How can a small protein grip a surface where a few greasy side chains lie among charged groups and exposed loop backbone? It has to cover the nonpolar patches while giving partners to the polar groups it takes out of water. Here the surface belongs to a CinA C-terminal domain-containing protein from Penicillium, and the binder is a 94-residue minibinder. All structures are predicted, and every verdict on binding comes from computed assessment of their interfaces, not from measurement.

The target sequence: MTPVINYTPRSTESAYQIACEVIHLLKESGETLAVSESLTGGGLMSTITSVEGCSSVFRGGVVSYATPIKQHLLQVDGDLIAEHGVIHADVAAQMAIGARAITTQHDMTLTSWGIGTTGVAGPDPQDGKPVGMVFIGIASSRGGKRFGPFHFPGSRERVREATIVEALYLLRQEVVKAR

The starting binder, which is the initial working design: MEDDFALKHQLKIYKQLLEQYVKELDEARKRIGKNGGRPVRPRLRKKVRKIRRQIRELMEEFEGLFDRADESDNEELDEEFEELRELFERFRRR

Computed backbone of the complex, before any changes:
């Protein structure tokens, strides 16, 4: 029995359009952004870097596709992963927090915002979780927030695309709230 | 409340960052040494100032998180905040 899916498109905007606005807002406030991706495989960072002038905002990130990369590079809690797997709200939040930390290197200010994406793009379920189940984390000086579960329909590519749009939409909302 | 787990993790990460900054600061200070007024290289002095700024920025974020979580009844979280506060206080004098 498939659970009730509450995915409602939050905007008709493309990922690129949202990224442009996010970059503009962060540039105005002198803030910076880091990204950690799993299921989206670098597509979120690719979208961000397609925006001209993003380099003053976007610091970089990690595609933490393998579990040990989440644990050891991003410092996602190993007991959390052992108990719940990597498709989990708290994993997404910790990925976002870890992205902020890992991009705060020597002589750099603390990275202002982080995003984490984890979920099941398909075609097969993972860790007992259905295709399309996604969690997004957003971290800032106010702490780490967890979003999801989302249940994005369609193919592997559609799930990844929807995740990228939703992550950017949520980031924009959090940035606006923080102003 | 439901963000307590993420907040505890964020404090753990702040502690790790602080420990890294303090280690870098101590290493930079050792290179300055006990020279009794001998000139300190400009790059090394600038590096010390940057590390101190990083510590101050981290402390400011910590204080903001502490203020928002002050009404938490999570005893374990309170202990994490107090431990990190004490670490910051020890390094403020440097």
């Amino acid at each position: 029995m498939t659970p009730v899916i509450n995915y409602t498109p939050r905007s008709t905007e493309s990922a690129y359009q949202i990224a442009c606005e996010v970059i503009h807002l962060l540039k105005e406030s002198g803030e910076t952004l880091a990204v950690s991706e799993s299921l989206t495989g670098g597509g979120l960072m690719s979208t961000i870097t397609s925006v001209e002038g993003c380099s003053s905002v976007f610091r970089g990130g990690v595609v933490s596709y393998a579990t040990p990369i989440k644990q050891h590079l991003l410092q996602v809690d190993g007991d959390l992963i052992a108990e719940h797997g990597v498709i989990h709200a708290d994993v997404a939040a910790q990925m976002a927090i870890g992205a902020r930390a890992i991009t705060t290197q020597h002589d750099m200010t603390l990275t202002s915002w982080g995003i984490g994406t984890t979920g099941v793009a398909g075609p097969d379920p993972q860790d007992g979780k259905p295709v399309g189940m996604v969690f997004i984390g957003i971290a800032s000086s106010r702490g780490g927030k967890r979003f999801g579960p989302f249940h994005f329909p369609g193919s592997r590519e559609r799930v990844r695309e929807a995740t990228i749009v939703e992550a950017l939409y949520l980031l924009r909302q959090e940035v606006v709230k923080a102003r | 409340m439901e963000d307590d787990f993420a907040l505890k993790h964020q404090l753990k990460i702040y502690k790790q960052l602080l420990e890294q900054y303090v280690k870098e600061l101590d290493e930079a200070r050792k290179r300055i040494g006990k020279n009794g007024g001998r000139p300190v290289r400009p790059r090394l002095r600038k590096k010390v100032r940057k590390i101190r700024r990083q510590i101050r920025e981290l402390m400011e974020e910590f204080e903001g998180l502490f203020d928002r979580a002050d009404e938490s009844d999570n005893e374990e979280l309170d202990e994490e905040f107090e431990e990190l506060r004490e670490l910051f206080e020890r390094f403020r004098r440097r």

Edits are always to the binder, and the residues they touch are the target's.

What happens when Asp3 goes to His and Gln20 to Asn? Asp3 forms a salt bridge with the target's Arg146, while Gln20 only grazes His106.

Predicted binding is sharply reduced, and the working design stays. No reliable bound arrangement emerges, so there are no new contacts to read, and neither edit can be blamed alone.

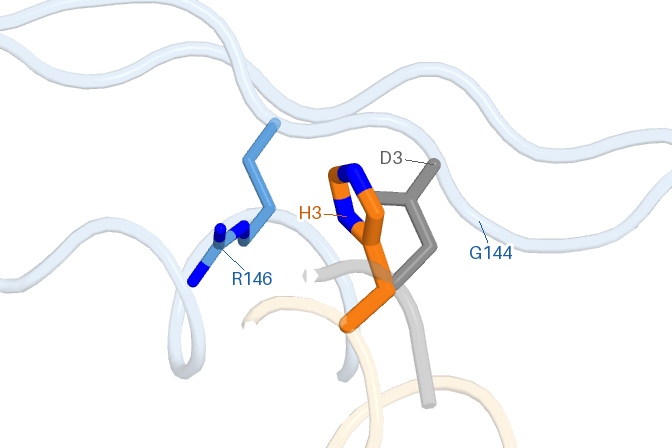
Asp3 to His near Gly144 and Arg146, with the old side chain gray, the new one orange and target residues blue. The close-ups each come from a single predicted structure, whose polar contacts are dashed; the description keeps to bonds found in a majority of the models.

On the first helix, Glu24 lies against the target's His106 and hydrogen bonds to it. What does Glu24 to Tyr do?

Predicted binding is essentially unchanged, so Glu stays. The ring still rests on His106, without the hydrogen bond. Contacts come and go elsewhere, and these changes may offset one another.

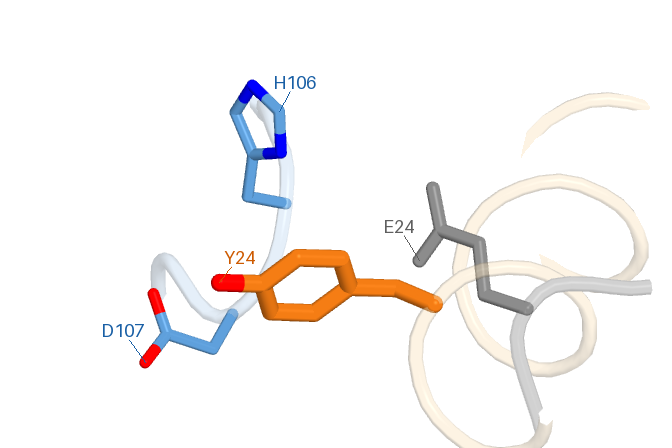
Glu24 to Tyr beside the target's His106 and Asp107.

How does a design with Asp3 to Ile and Gln10 to Ser fare? Asp3 pairs with Arg146. Gln10 touches Ile97 and Gly143 and hydrogen bonds to the backbone of Ser140 and Gly144.

It is expected to be a far weaker binder and is set aside. The model cannot place it with confidence. Serine may be too short to reach that backbone, but the accompanying edit leaves the cause open.

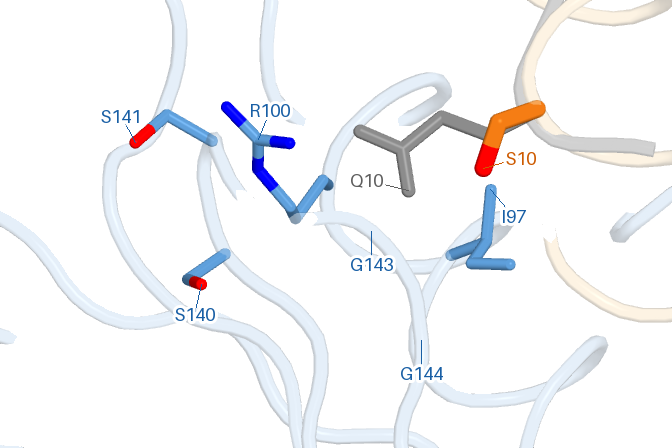
Gln10 to Ser near the target's Ile97, Ser140, Gly143 and Gly144.

Phe5, early in the first helix, leans on the target's Leu80 and Asp90. What follows from Phe5 to Val?

The edit is predicted to be tolerated, without a gain that would carry it forward. Valine keeps Asp90 and loses Leu80, suggesting that the phenyl ring's contact there contributes little.

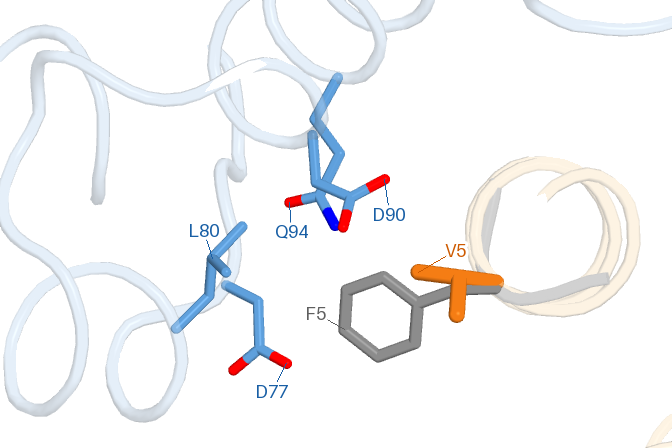
Phe5 to Val near the target's Leu80 and Asp90.

What about His9 to Lys? This first-helix histidine hydrogen bonds to the backbone of Gln75 and nestles against Gln94 and Ile97.

Lysine is predicted to be severely damaging and is rejected. No credible complex is modelled. A compact ring that both packs and hydrogen bonds is probably hard to replace with a flexible, charged chain.

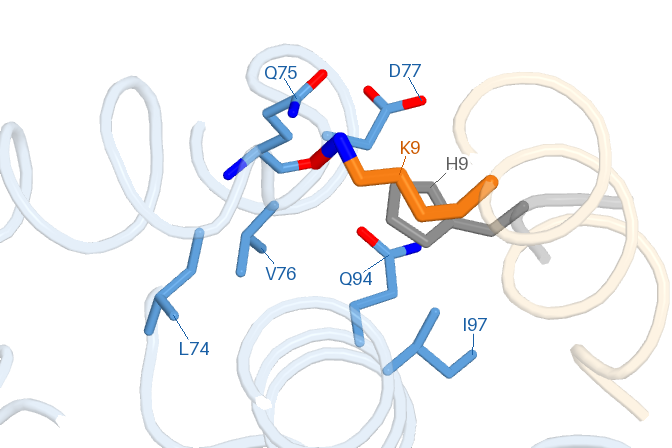
His9 to Lys among the target's Gln75, Gln94 and Ile97.

Ala6, also on the first helix, touches only the target's Gly144. How does Ala6 to Met compare?

Predicted binding stays about level, and Ala remains. Methionine reaches Asp90, Ala93, Gln94 and Ile97 as well as Gly144. However, the binder's Glu2 loses its salt bridge to Arg146, and His9 its bond to Gln75, which may cancel the extra packing.

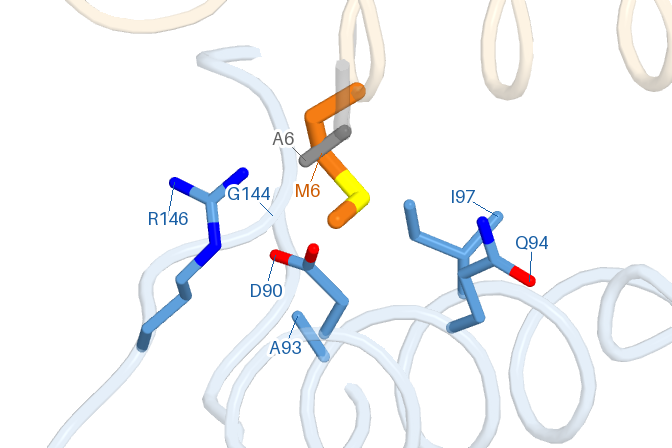
Ala6 to Met near the target's Asp90, Ala93, Gln94, Ile97 and Gly144.

What does Phe5 to Gly do, removing the side chain that meets Leu80 and Asp90?

This is predicted to be tolerated, though it is not adopted. Glycine makes no lasting contact, and Glu2 loses its salt bridge. As with valine, the inference is that the interface depends little on Phe5.

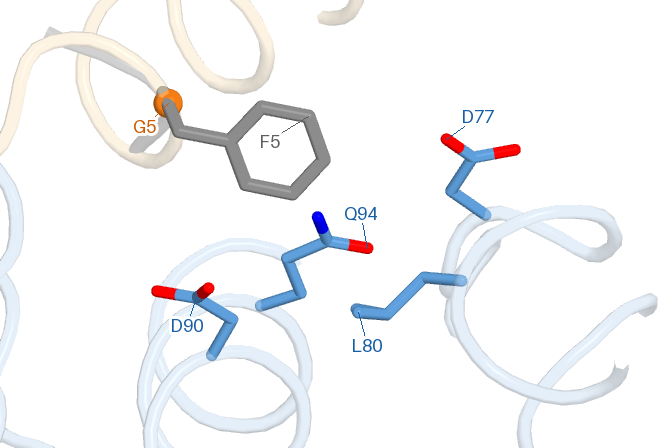
Phe5 to Gly near the target's Leu80 and Asp90.

Consider Gln10 to His, where the glutamine contacts Ile97 and Gly143 and bonds to the backbone of Ser140 and Gly144. What is the effect?

The edit is predicted to destabilize the complex, so Gln stays. Histidine keeps the packing but trades the backbone bonds for one to Arg100. Glutamine's longer, flexible amide may fit this loop edge better.

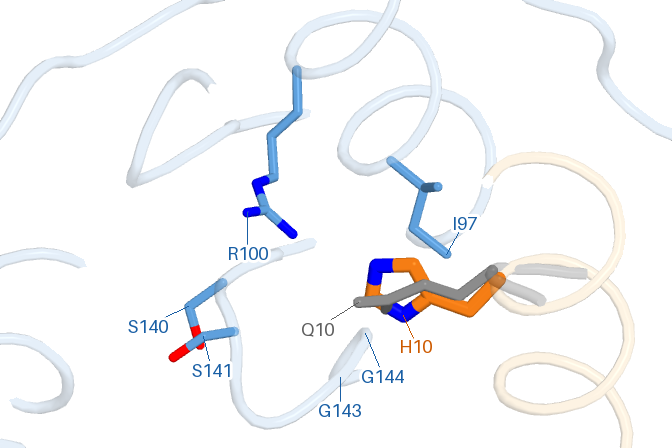
Gln10 to His near the target's Ile97, Arg100, Ser140 and Gly144.

On the second helix, Glu61 forms a salt bridge with the target's Arg100 and touches Leu110 and Ser141. What comes of Glu61 to Asn?

Predicted binding is greatly reduced, and the edit is dropped. The binder's placement becomes uncertain. Asparagine is both neutral and shorter, so losing the link to Arg100 is a plausible cause.

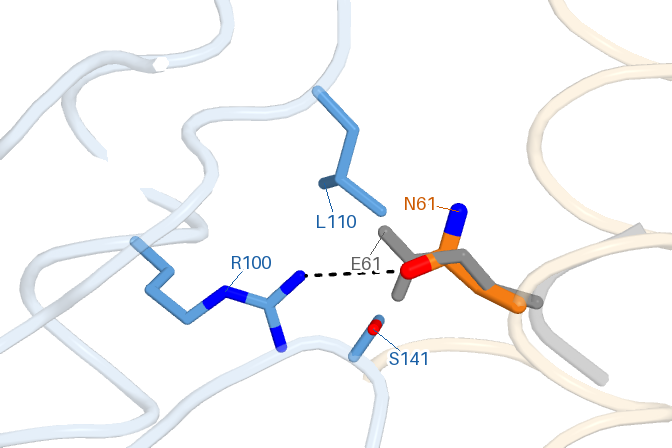
Glu61 to Asn near the target's Arg100, Leu110 and Ser141.

How do Ala6 to Val and Gln54 to Asn act together? Ala6 touches Gly144, and Gln54, on the second helix, hydrogen bonds to the backbone of Gln105 and Met108.

This is expected to be a much stronger binder, and it becomes the working design. Val6 contacts Ala93, Gly144 and Arg146. Asn54 bonds to the backbone of Asp107 and Met108 and rests on Thr109, while the binder's Leu17 and Gln20 now engage Thr104. A little more nonpolar bulk and a shorter amide may seat the helices better, although the credit cannot be divided.

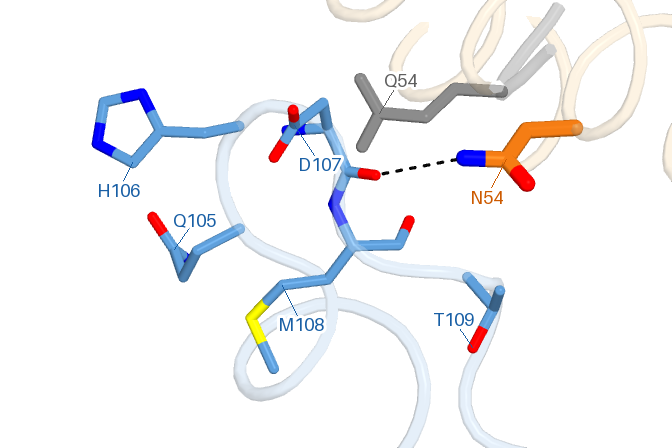
Gln54 to Asn along the target's loop from Gln105 to Thr109.

Leu17, on the first helix, now rests on the target's Thr104. What does Leu17 to Trp bring?

Predicted binding hardly moves, so Leu is retained. The indole spreads over Arg100, Ala101, Thr104 and Leu110. The contacts do not explain why this wider coverage earns nothing.

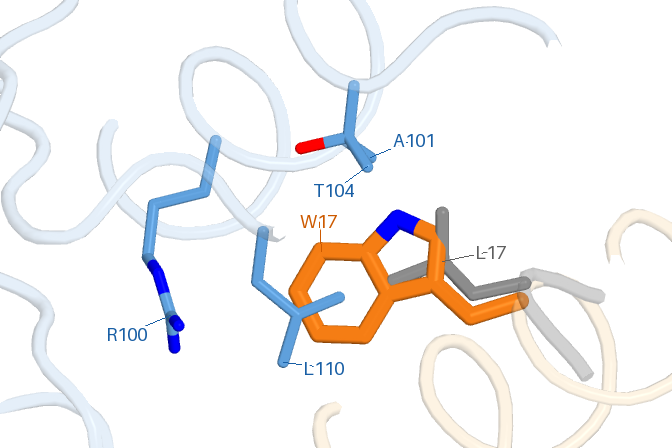
Leu17 to Trp near the target's Arg100, Ala101, Thr104 and Leu110.

And Phe5 to Trp? In the working design, the phenyl ring meets Asp77, Leu80 and Asp90.

Tryptophan is predicted to be advantageous and joins the working design. It keeps those partners, adds Asp79, and hydrogen bonds to Gln94 through its own backbone. The binder's Val6 also reaches Asp90. Phenylalanine was dispensable earlier, so perhaps only the larger ring covers enough of this acidic rim to matter.

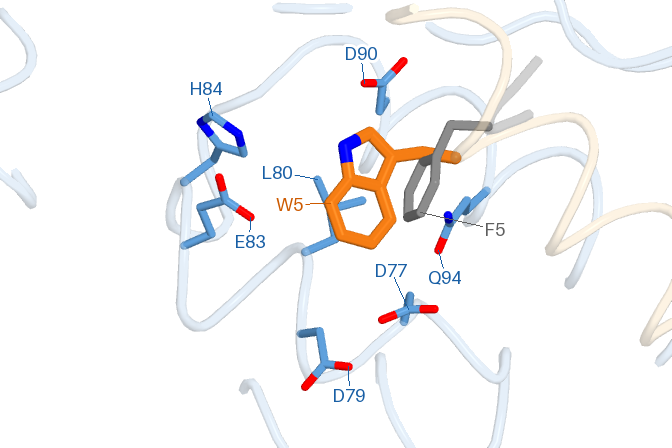
Phe5 to Trp near the target's Asp77, Asp79, Leu80, Asp90 and Gln94.

Leu58, on the second helix, just brushes the target's Leu110. What is the result of Leu58 to Ile?

Predicted binding is much the same, and Leu stays. Isoleucine makes equally faint contact, so rearranging the branches probably alters little that the target encounters.

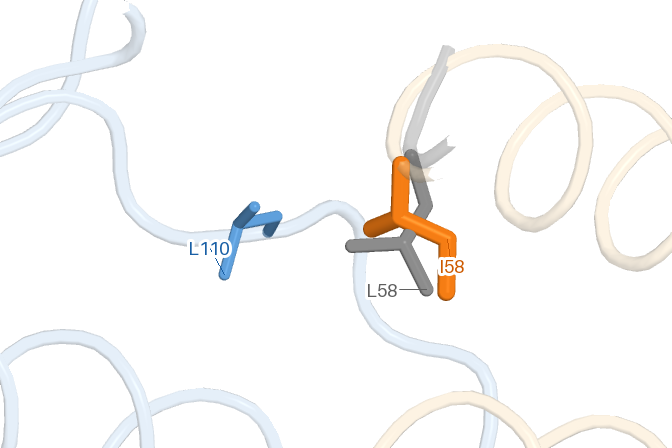
Leu58 to Ile near the target's Leu110.

How does Gln20 to Met play out? Gln20 now hydrogen bonds to the backbone of Thr104 and His106 and lies against Gln105.

The swap is predicted to be tolerated but is not kept. Methionine lies along the same residues without the hydrogen bonds. Packing by a similarly sized chain may make up for them.

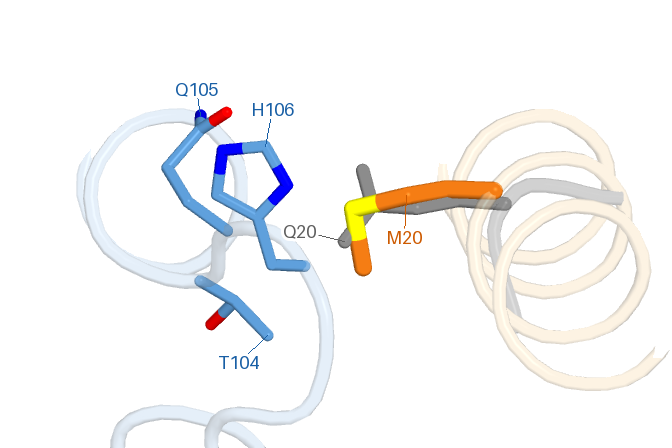
Gln20 to Met beside the target's Thr104, Gln105 and His106.

Ile51, on the second helix, sits against the target's Asp107. What does Ile51 to Lys do?

It is predicted to destabilize the complex badly and is discarded. Lysine does form a salt bridge with Asp107, but the binder's Gln20 lets go of Gln105 and His106, and its Tyr21 leaves Asp107. The new ion pair probably cannot repay the disturbed fit along this loop.

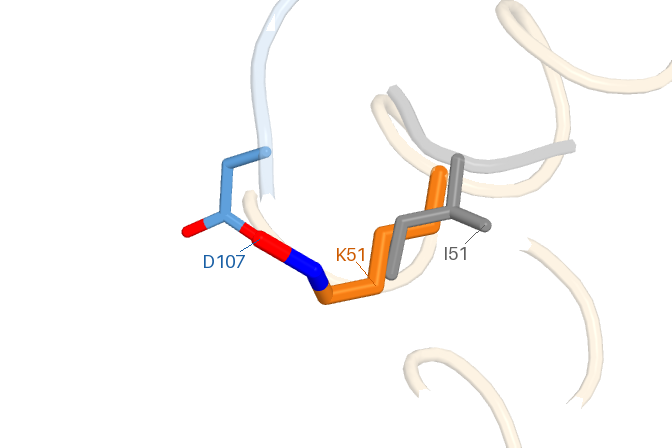
Ile51 to Lys beside the target's Asp107.

What does Asp3 to Ser do on its own, in the binder's opening loop, where the aspartate bridges to Arg146?

Predicted binding is improved, and the edit is carried forward. Serine gives up the bridge and hydrogen bonds to Asp90. A small neutral hydroxyl may suit a position near that acid better than another negative charge. The earlier setbacks with His and Ile, each paired with another edit, therefore do not show that the bridge is essential.

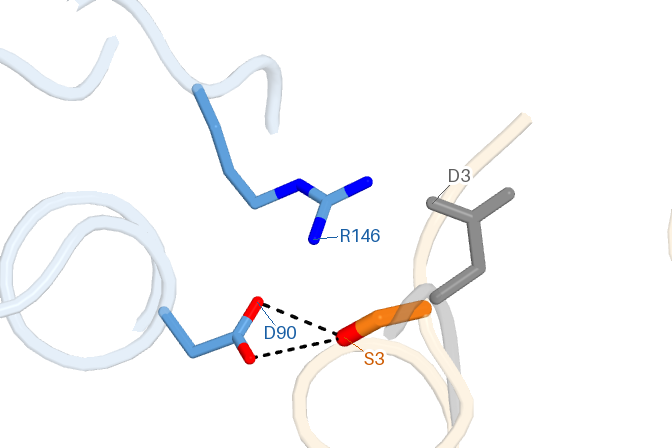
Asp3 to Ser near the target's Asp90 and Arg146.

The best design overall combines Asp3 to Ser, Phe5 to Trp, Ala6 to Val and Gln54 to Asn. Its interface is confidently modelled, and it is expected to be a much stronger binder than the start.

Its sequence: MESDWVLKHQLKIYKQLLEQYVKELDEARKRIGKNGGRPVRPRLRKKVRKIRRNIRELMEEFEGLFDRADESDNEELDEEFEELRELFERFRRR

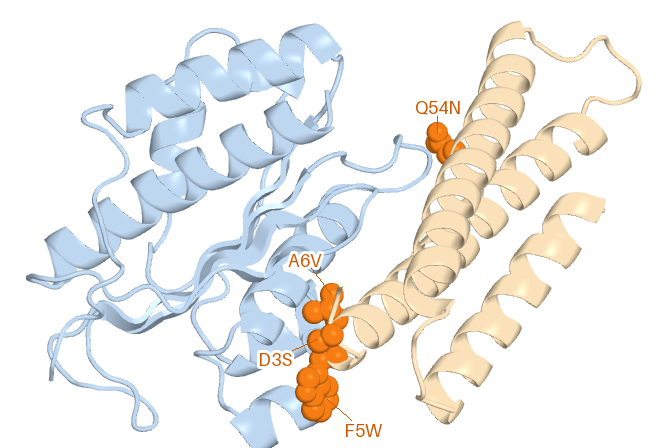
The final complex, with the target pale blue, the binder pale orange and side chains that differ from the start as orange spheres.

For this target, the predictions favor keeping the binder's His9 against Gln75, Gln94 and Ile97, Gln10 beside Ile97, acidic Glu61 opposite Arg100, and nonpolar Ile51 at the Asp107 loop. They favor a small hydroxyl at position 3 and a broad aromatic at 5, both near the target's Asp90. A compact nonpolar side chain at 6 and a short, backbone-binding amide at 54 are supported as a pair. Binder positions 17, 20, 24 and 58 accept the alternatives tried without benefit. The predictions argue against lysine at 9 or 51, histidine at 10 and asparagine at 61, and against assuming that extra contacts or a new salt bridge make a better design.